The target is an addiction module antidote protein, the antitoxin of a bacterial toxin–antitoxin pair. The nanobody's site on it spans an N-terminal strand and the helices that follow.

Target sequence: MTNVKTSRFDVAEYLTDETLINAYLNEALSDGSPSDFIQALNDVARAKGMNELAEKTGIRRESLYKTLQSEKPRFDTMLKIIDGMGLQVTLTPKASHEPLAEA

Starting nanobody: EVQLVESGGRLVRTGGSLRLSCAASGFGNRIILMGWFRQAPGKEREVVAAISARSGEIWHADFVKGRFTISRDNAKNTVYLQMNSLKPEDTAVYYCAAVMRSRNKGGTGYWGQGTQVTVSS

Structure prediction before any mutation:
């Protein structure tokens, strides 16, 4: 009797909290391939709604679908999508996820 | 095969405490998040707490903040939910969950069979 004890669910149905979304995307980015991050972005886009994202980014819905399913999307398009989600890209040194001491 | 095995659910009194455990096995792909859901009778499942697999960042739903604490033992792929100051409205089946990377499909979530928590007045 295999796998009767577990079942699958669509993560997009539960990505409704902005802090949880941020943690999900950062975890996908930090330990995965670029393709893994693109797929995580697609999950968030589905959770937020493709129509709303299209309005906020000015990108046609059809182009959003194409970009988020692409193996090699343009980086400028990816940045527009992230911005439309209310997020921004920040780079930090790999040695720390905390700010360095200023004093 | 992937498995999530919850344990620790039982009957407790209002104000009591309970610790749930979940062991994950068979995840050949990388886990993104682990966490806990709950489902009360006649209600939809809701996210209770989550912990990121690599960084250990923790998230708790507002309705449990200050009362529940998620933690993880990386060596054993085990997550815990410490539940304090329990209320009758916390009565539900609690499900361990893991979100795994899925090539070309995005993240795929998995639930175990759940463990019953009942809080009596």
């Amino acid at each position: 009797m295999t796998n009767v004890k577990t079942s699958r669910f669509d993560v997009a149905e539960y990505l409704t909290d902005e802090t949880l979304i941020n943690a999900y995307l950062n975890e996908a980015l930090s330990d995965g391939s670029p393709s893994d991050f693109i797929q995580a972005l697609n999950d968030v886009a589905r959770a937020k709604g493709m129509n709303e994202l299209a309005e906020k980014t000015g990108i046609r819905r059809e182009s959003l679908y194409k970009t988020l399913q692409s193996e090699k999307p343009r980086f400028d398009t990816m940045l527009k999508i992230i911005d439309g989600m209310g997020l921004q890209v920040t780079l930090t040194p790999k040695a720390s996820h905390e700010p360095l001491a200023e004093a | 095969e992937v498995q999530l095995v919850e344990s620790g659910g039982r009957l407790v009194r209002t104000g009591g405490s309970l610790r749930l455990s979940c062991a994950a096995s068979g995840f050949g792909n990388r886990i993104i998040l682990m966490g806990w859901f709950r489902q009360a009778p006649g209600k939809e499942r809701e996210v209770v707490a989550a912990i990121s697999a690599r960084s250990g960042e923790i998230w708790h739903a507002d309705f449990v903040k200050g009362r529940f604490t998620i933690s993880r033992d990386n060596a054993k792929n085990t997550v815990y939910l410490q539940m304090n100051s329990l209320k009758p409205e916390d009565t539900a089946v609690y499900y361990c969950a893991a979100v795994m990377r899925s090539r070309n499909k995005g993240g795929t979530g998995y639930w175990g069979q759940g463990t019953q928590v009942t809080v009596s007045s």

All effects on binding are estimated from computed structures and have not been tested experimentally. Numbering runs sequentially along each chain. Edited residues are the binder's, and the partners they touch are the target's.

## Trial 1

Problem: In CDR3, Gly107's backbone hydrogen-bonds to target Tyr24 and Asp43. What does G107S do?

Solution: Predicted affinity is essentially unchanged, so the start remains the running best. Serine bonds to the same partners, probably an even trade.

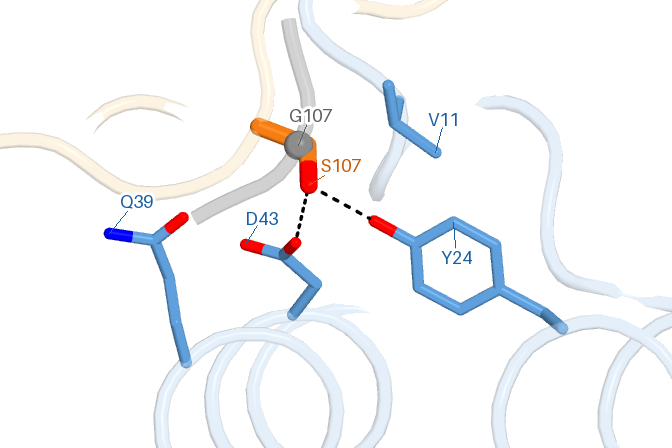
G107S, with the old residue gray, the new orange, and target Tyr24 and Asp43 blue. Each close-up shows one of several predicted models, with close polar atoms joined by dashes; the text counts only contacts that most of the models share.

## Trial 2

Problem: Arg101 bonds to target Glu27's backbone and touches Asp31 and Asp36. Lys105 lies near Arg8, Glu57 grazes Ala23, and Ile58 lacks a steady partner. How does E57D/I58T/R101M/K105R fare?

Solution: The prediction holds level. Met101 rests against Tyr24 and Asp36, perhaps replacing polar bonding with packing.

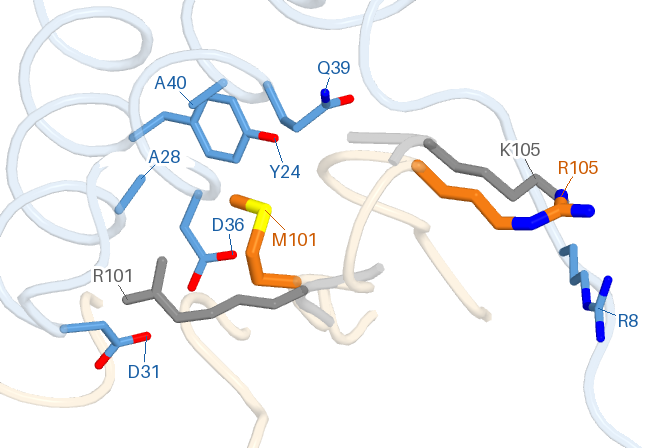
R101M/K105R near target Arg8, Tyr24 and Asp36.

## Trial 3

Problem: Ala97 in CDR3 sits against target Phe9. What follows from A97E?

Solution: Predicted affinity decreases. Glutamate hydrogen-bonds to Tyr14, but binder Phe37 loses both Phe9 and Tyr14. A charge probably suits this aromatic cluster poorly.

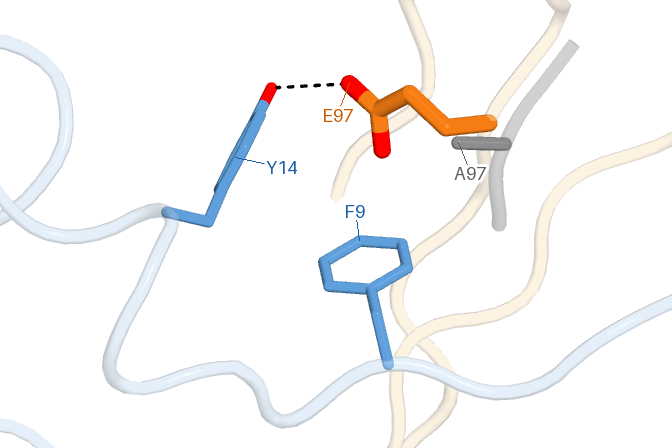
A97E beside target Phe9 and Tyr14.

## Trial 4

Problem: Arg30 salt-bridges target Asp31, Trp59 covers Asp17, Thr19 and Leu20, Arg101 bonds to Glu27, and Tyr110 touches Arg8. What about R30Y/W59E/R101V/Y110K?

Solution: The result is a predicted loss. Val101 finds Tyr24 and Gln39, but all the listed contacts disappear, so the cost may be shared.

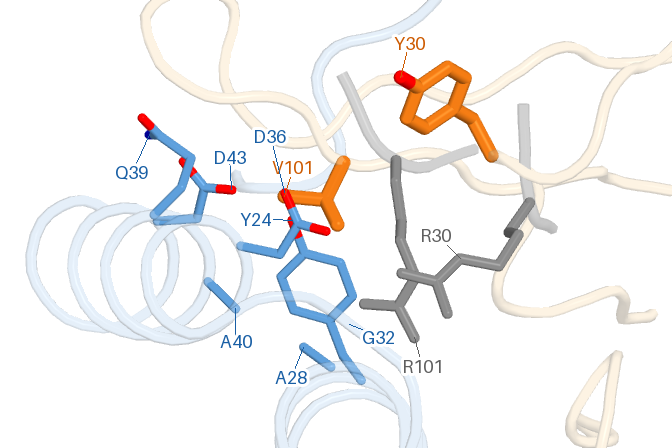
R30Y/R101V with target Tyr24, Asp36 and Gln39.

## Trial 5

Problem: Ser52, Ala53 and Ser55 in CDR2 skim target Glu27, while Lys105 neighbors the like-charged Arg8. Does S52H/A53H/S55K/K105Q help?

Solution: Predicted affinity decreases. His52 reaches Ala23, but His53 and Lys55 find no lasting partner, and binder Arg54 loses its bond to Glu27. The larger residues may unsettle CDR2.

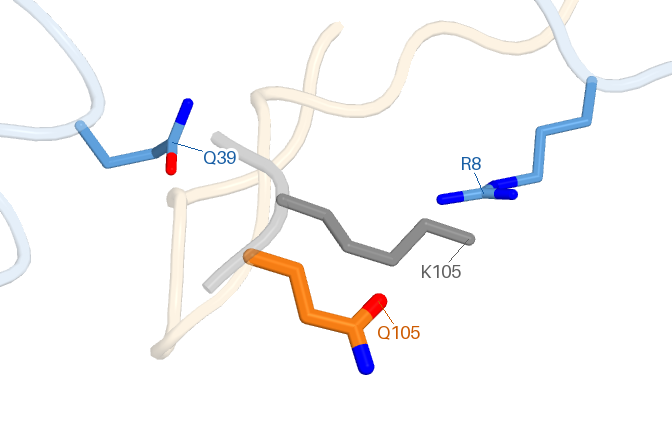
K105Q near target Arg8 and Gln39.

## Trial 6

Problem: Gly109 in CDR3 pairs backbone to backbone with target Phe9. What does G109L do?

Solution: It brings a predicted loss. Leucine keeps the bond and contacts Phe9, Val11 and Tyr14, but binder Phe37 and Ala97 lose Phe9, and Trp111 loses Tyr14. It seems to crowd out its neighbors.

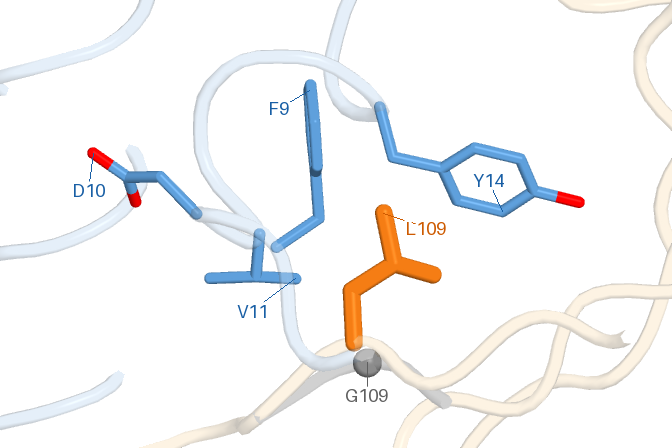
G109L among target Phe9, Val11 and Tyr14.

## Trial 7

Problem: Arg54 bonds to target Glu27 and Ser30, and Gly106 to Gln39; Ala53 and Glu57 hardly engage. How does A53R/R54Y/E57N/G106E compare?

Solution: Predicted affinity barely moves. Tyr54 meets Asp31 and Glu106 meets Arg46, possibly offsetting the lost hydrogen bonds.

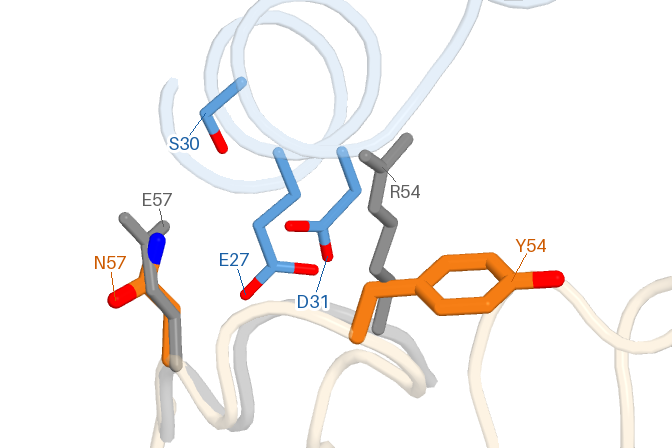
R54Y/E57N near target Glu27, Ser30 and Asp31, with the old binder overlaid on the new pose.

## Trial 8

Problem: Ser55 in CDR2 only brushes target Glu27. What follows from S55L?

Solution: Predicted affinity increases, making this the running best. Leucine lies against Asn26 and Ser30, and both its backbone and binder Ser52 hydrogen-bond to Glu27. Its nonpolar bulk probably seats CDR2 on the helix.

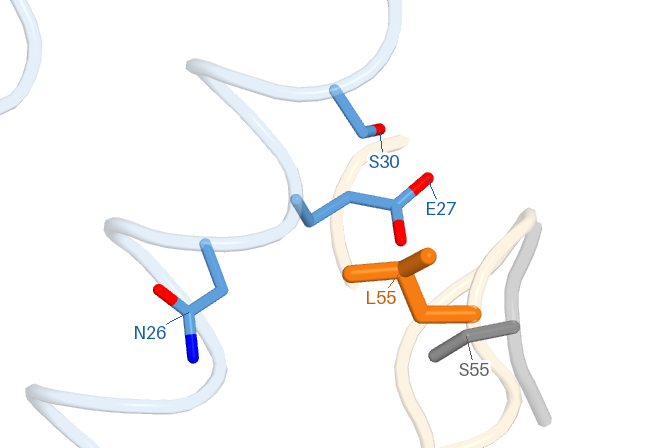
S55L beside target Asn26, Glu27 and Ser30.

## Trial 9

Problem: Arg101 now bonds to target Glu27, Ala28 and Asp36. Gly109 pairs with Phe9, Ala53 grazes Glu27, and Arg103 grazes Gln39. Does A53R/R101K/R103T/G109S help?

Solution: A predicted loss follows. Lys101 salt-bridges Asp31 and Ser109 presses on Phe9, while binder Gly107 loses both hydrogen bonds, suggesting a disturbed CDR3.

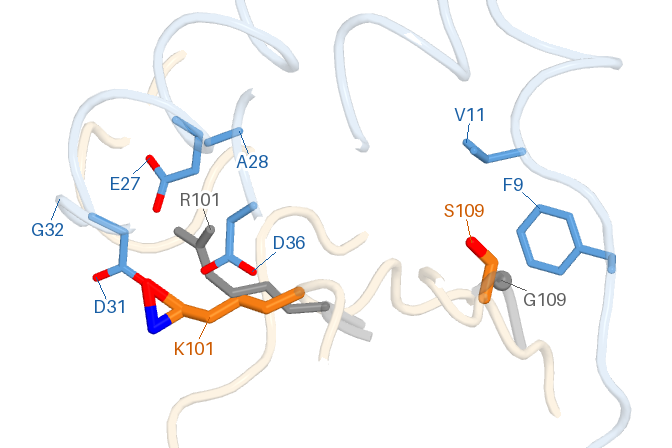
R101K/G109S with target Phe9, Asp31 and Asp36.

## Trial 10

Problem: Ala53 skims target Glu27, and Trp59 bonds to Asp17, Gly106 to Gln39, and Gly107 to Tyr24 and Asp43. What about A53K/W59K/G106V/G107Y?

Solution: Predicted affinity decreases sharply. Lys59 touches Thr19 and Tyr107 touches Tyr24, but all those hydrogen bonds vanish, probably loosening two regions at once.

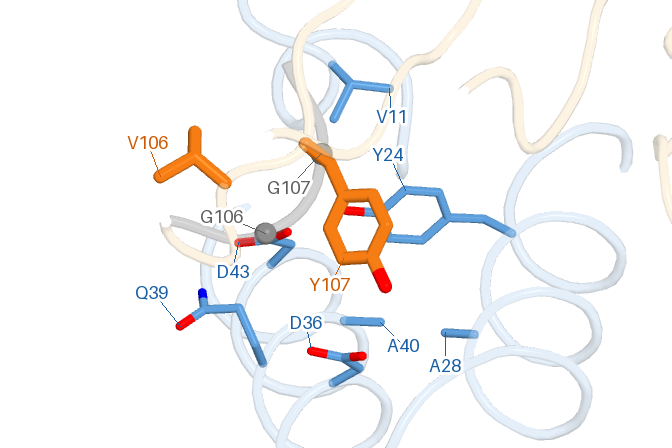
G106V/G107Y near target Tyr24, Gln39 and Asp43.

## Trial 11

Problem: Glu57 in CDR2 rests on target Ala23. What does E57D do?

Solution: No real change is predicted. Aspartate keeps the charge and the contact, so the extra length seems dispensable.

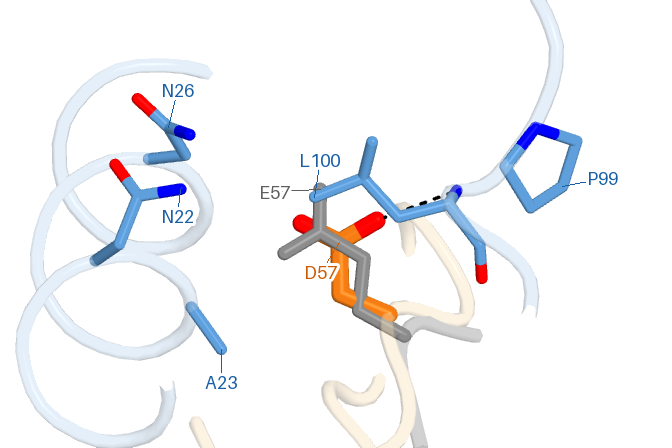
E57D near target Asn22, Ala23 and Asn26.

## Trial 12

Problem: Gly107 holds target Tyr24 and Asp43 through its backbone. How does G107R fare?

Solution: Predicted affinity stays about level. Arginine bonds to Tyr24 and reaches Ala40, perhaps compensating for the lost Asp43 bond.

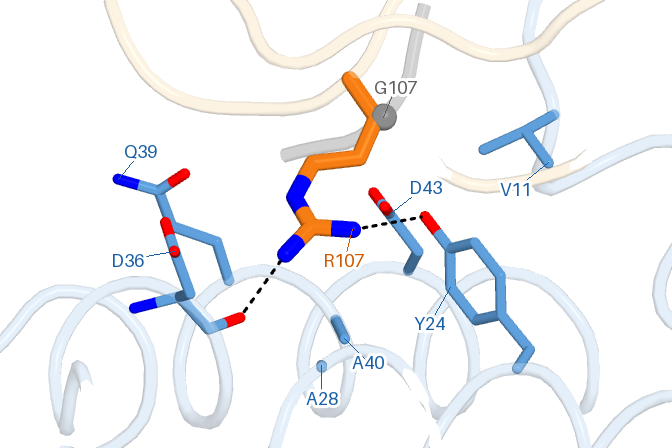
G107R among target Tyr24, Ala40 and Asp43.

## Trial 13

Problem: Gly109 shares a backbone hydrogen bond with target Phe9. What follows from G109K?

Solution: The predicted loss is large. The complex cannot be modeled reliably, so contacts offer no explanation. A long, charged side chain plausibly fits badly beside the aromatic cluster.

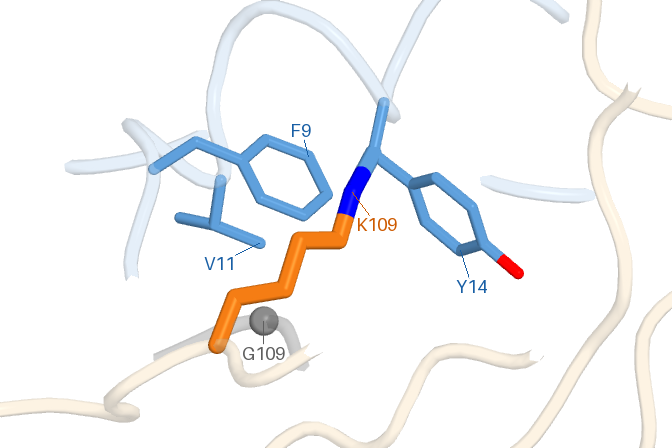
G109K with target Phe9, Val11 and Tyr14.

## Trial 14

Problem: Ile31 grazes target Glu27, Leu55 covers Asn26 and Ser30, Gly107 bonds to Tyr24 and Asp43, and Tyr110 touches Arg8. Does I31T/L55Y/G107R/Y110A help?

Solution: Predicted affinity decreases steeply. Arg107 salt-bridges Asp36 and Asp43, but the binder shifts, and its Gly109 and Trp111 lose their backbone bonds to Phe9 and Ser7. Losing that strand pairing probably outweighs the new bridges.

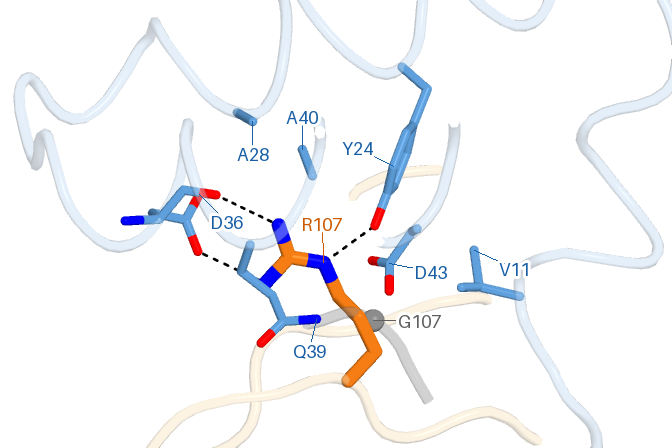
G107R near target Tyr24, Asp36 and Asp43.

## Trial 15

Problem: Ser102 in CDR3 scarcely reaches target Gln39. What does S102N do?

Solution: The edit is predicted to be about neutral. Asparagine's contact is just as faint, suggesting a peripheral position.

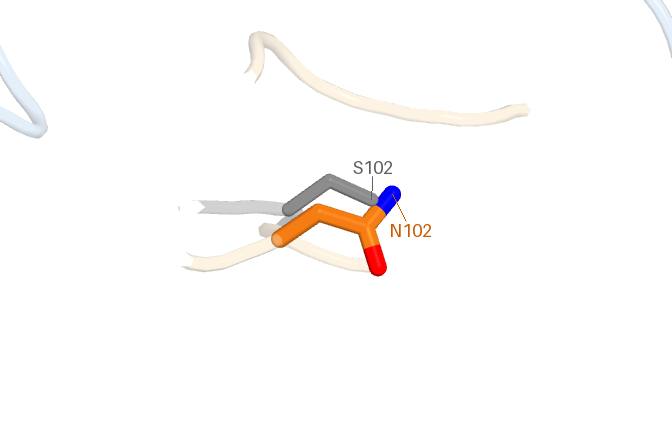
S102N, with no target residue close enough to draw.

## Trial 16

Problem: Ala53 skims target Glu27, Glu57 rests on Ala23, Arg101 bonds to Glu27, Ala28 and Asp36, and Thr108 brushes Arg8 and Phe9. What about A53V/E57D/R101I/T108I?

Solution: A predicted gain makes this the running best. Val53's backbone bonds to Glu27, Ile101 lies against Asp36 and Gln39, and Ile108 against Arg8. Branched nonpolar packing may outweigh arginine's lost bonds. E57D alone is neutral, and the other edits cannot be credited separately.

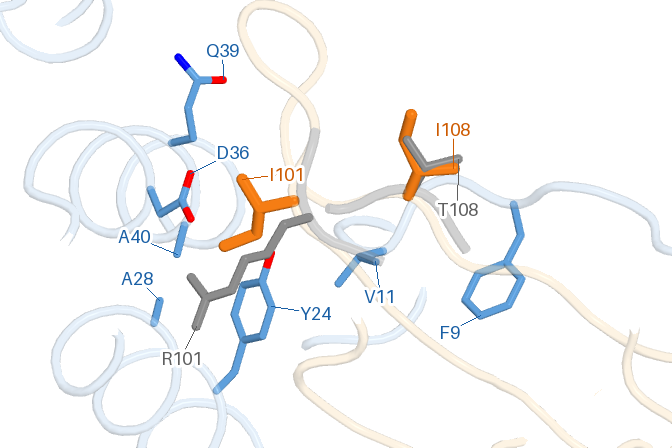
R101I/T108I with target Phe9, Asp36 and Gln39.

## Trial 17

Problem: Val53 bonds to target Glu27, Asp57 grazes Ala23, Val99 touches Val11, and Gly109 pairs with Phe9. How does V53Y/D57L/V99M/G109M compare?

Solution: A large predicted loss results. Met109 contacts Phe9 and Tyr14 without the backbone bond, binder Phe37 and Ala97 lose Phe9, and Tyr53 hardly reaches Glu27. Crowding like that with G109L is plausible, though the other edits may contribute.

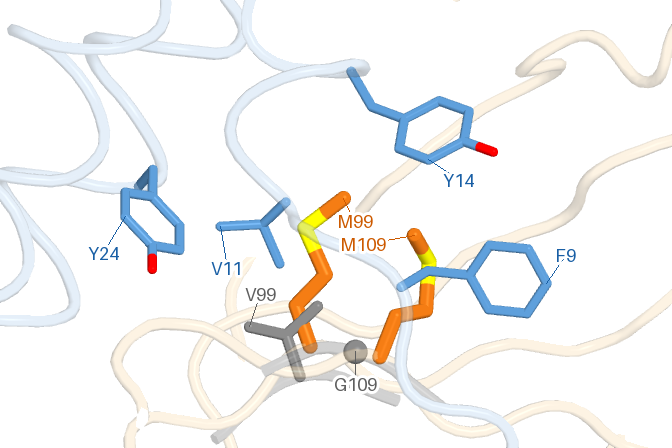
V99M/G109M among target Phe9, Val11, Tyr14 and Tyr24.

## What the target wants

The best design is that of trial 16, carrying A53V/S55L/E57D/R101I/T108I, with a confidently modeled interface and a large predicted gain over the start.

Final sequence: EVQLVESGGRLVRTGGSLRLSCAASGFGNRIILMGWFRQAPGKEREVVAAISVRLGDIWHADFVKGRFTISRDNAKNTVYLQMNSLKPEDTAVYYCAAVMISRNKGGIGYWGQGTQVTVSS

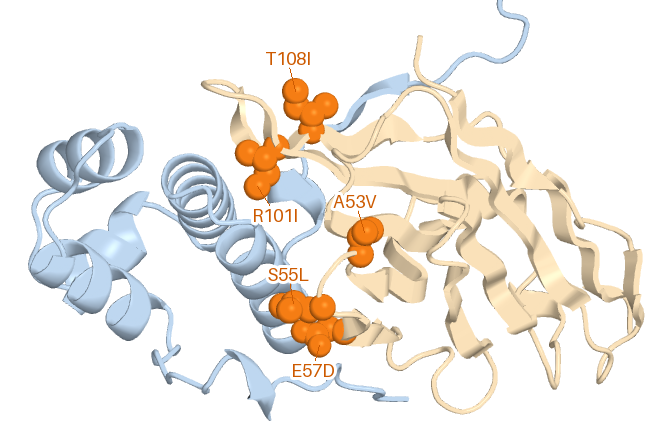
The final complex, with the target pale blue, the binder pale orange, and side chains changed from the start as orange spheres.

The predictions favor keeping the backbone pairing of binder Gly109 and Trp111 with target Phe9 and Ser7. Around it, nonpolar Phe37, Ala97, Val99 and Trp111 cover the target's Phe9, Val11 and Tyr14. Binder position 109 does best as glycine: every design replacing it shows a predicted loss.

Along the helices, the models favor leucine at binder position 55, CDR2 backbone bonds to target Glu27, and Trp59 over target Asp17, Thr19 and Leu20. Branched nonpolar residues at binder positions 53, 101 and 108 are favored as a group. Asp57, Asn102, and serine or arginine at 107 are tolerated individually without predicted benefit.

The predictions argue against a negative charge at binder position 97, bulk at 109, and combinations that gain side-chain contacts at the expense of the strand pairing.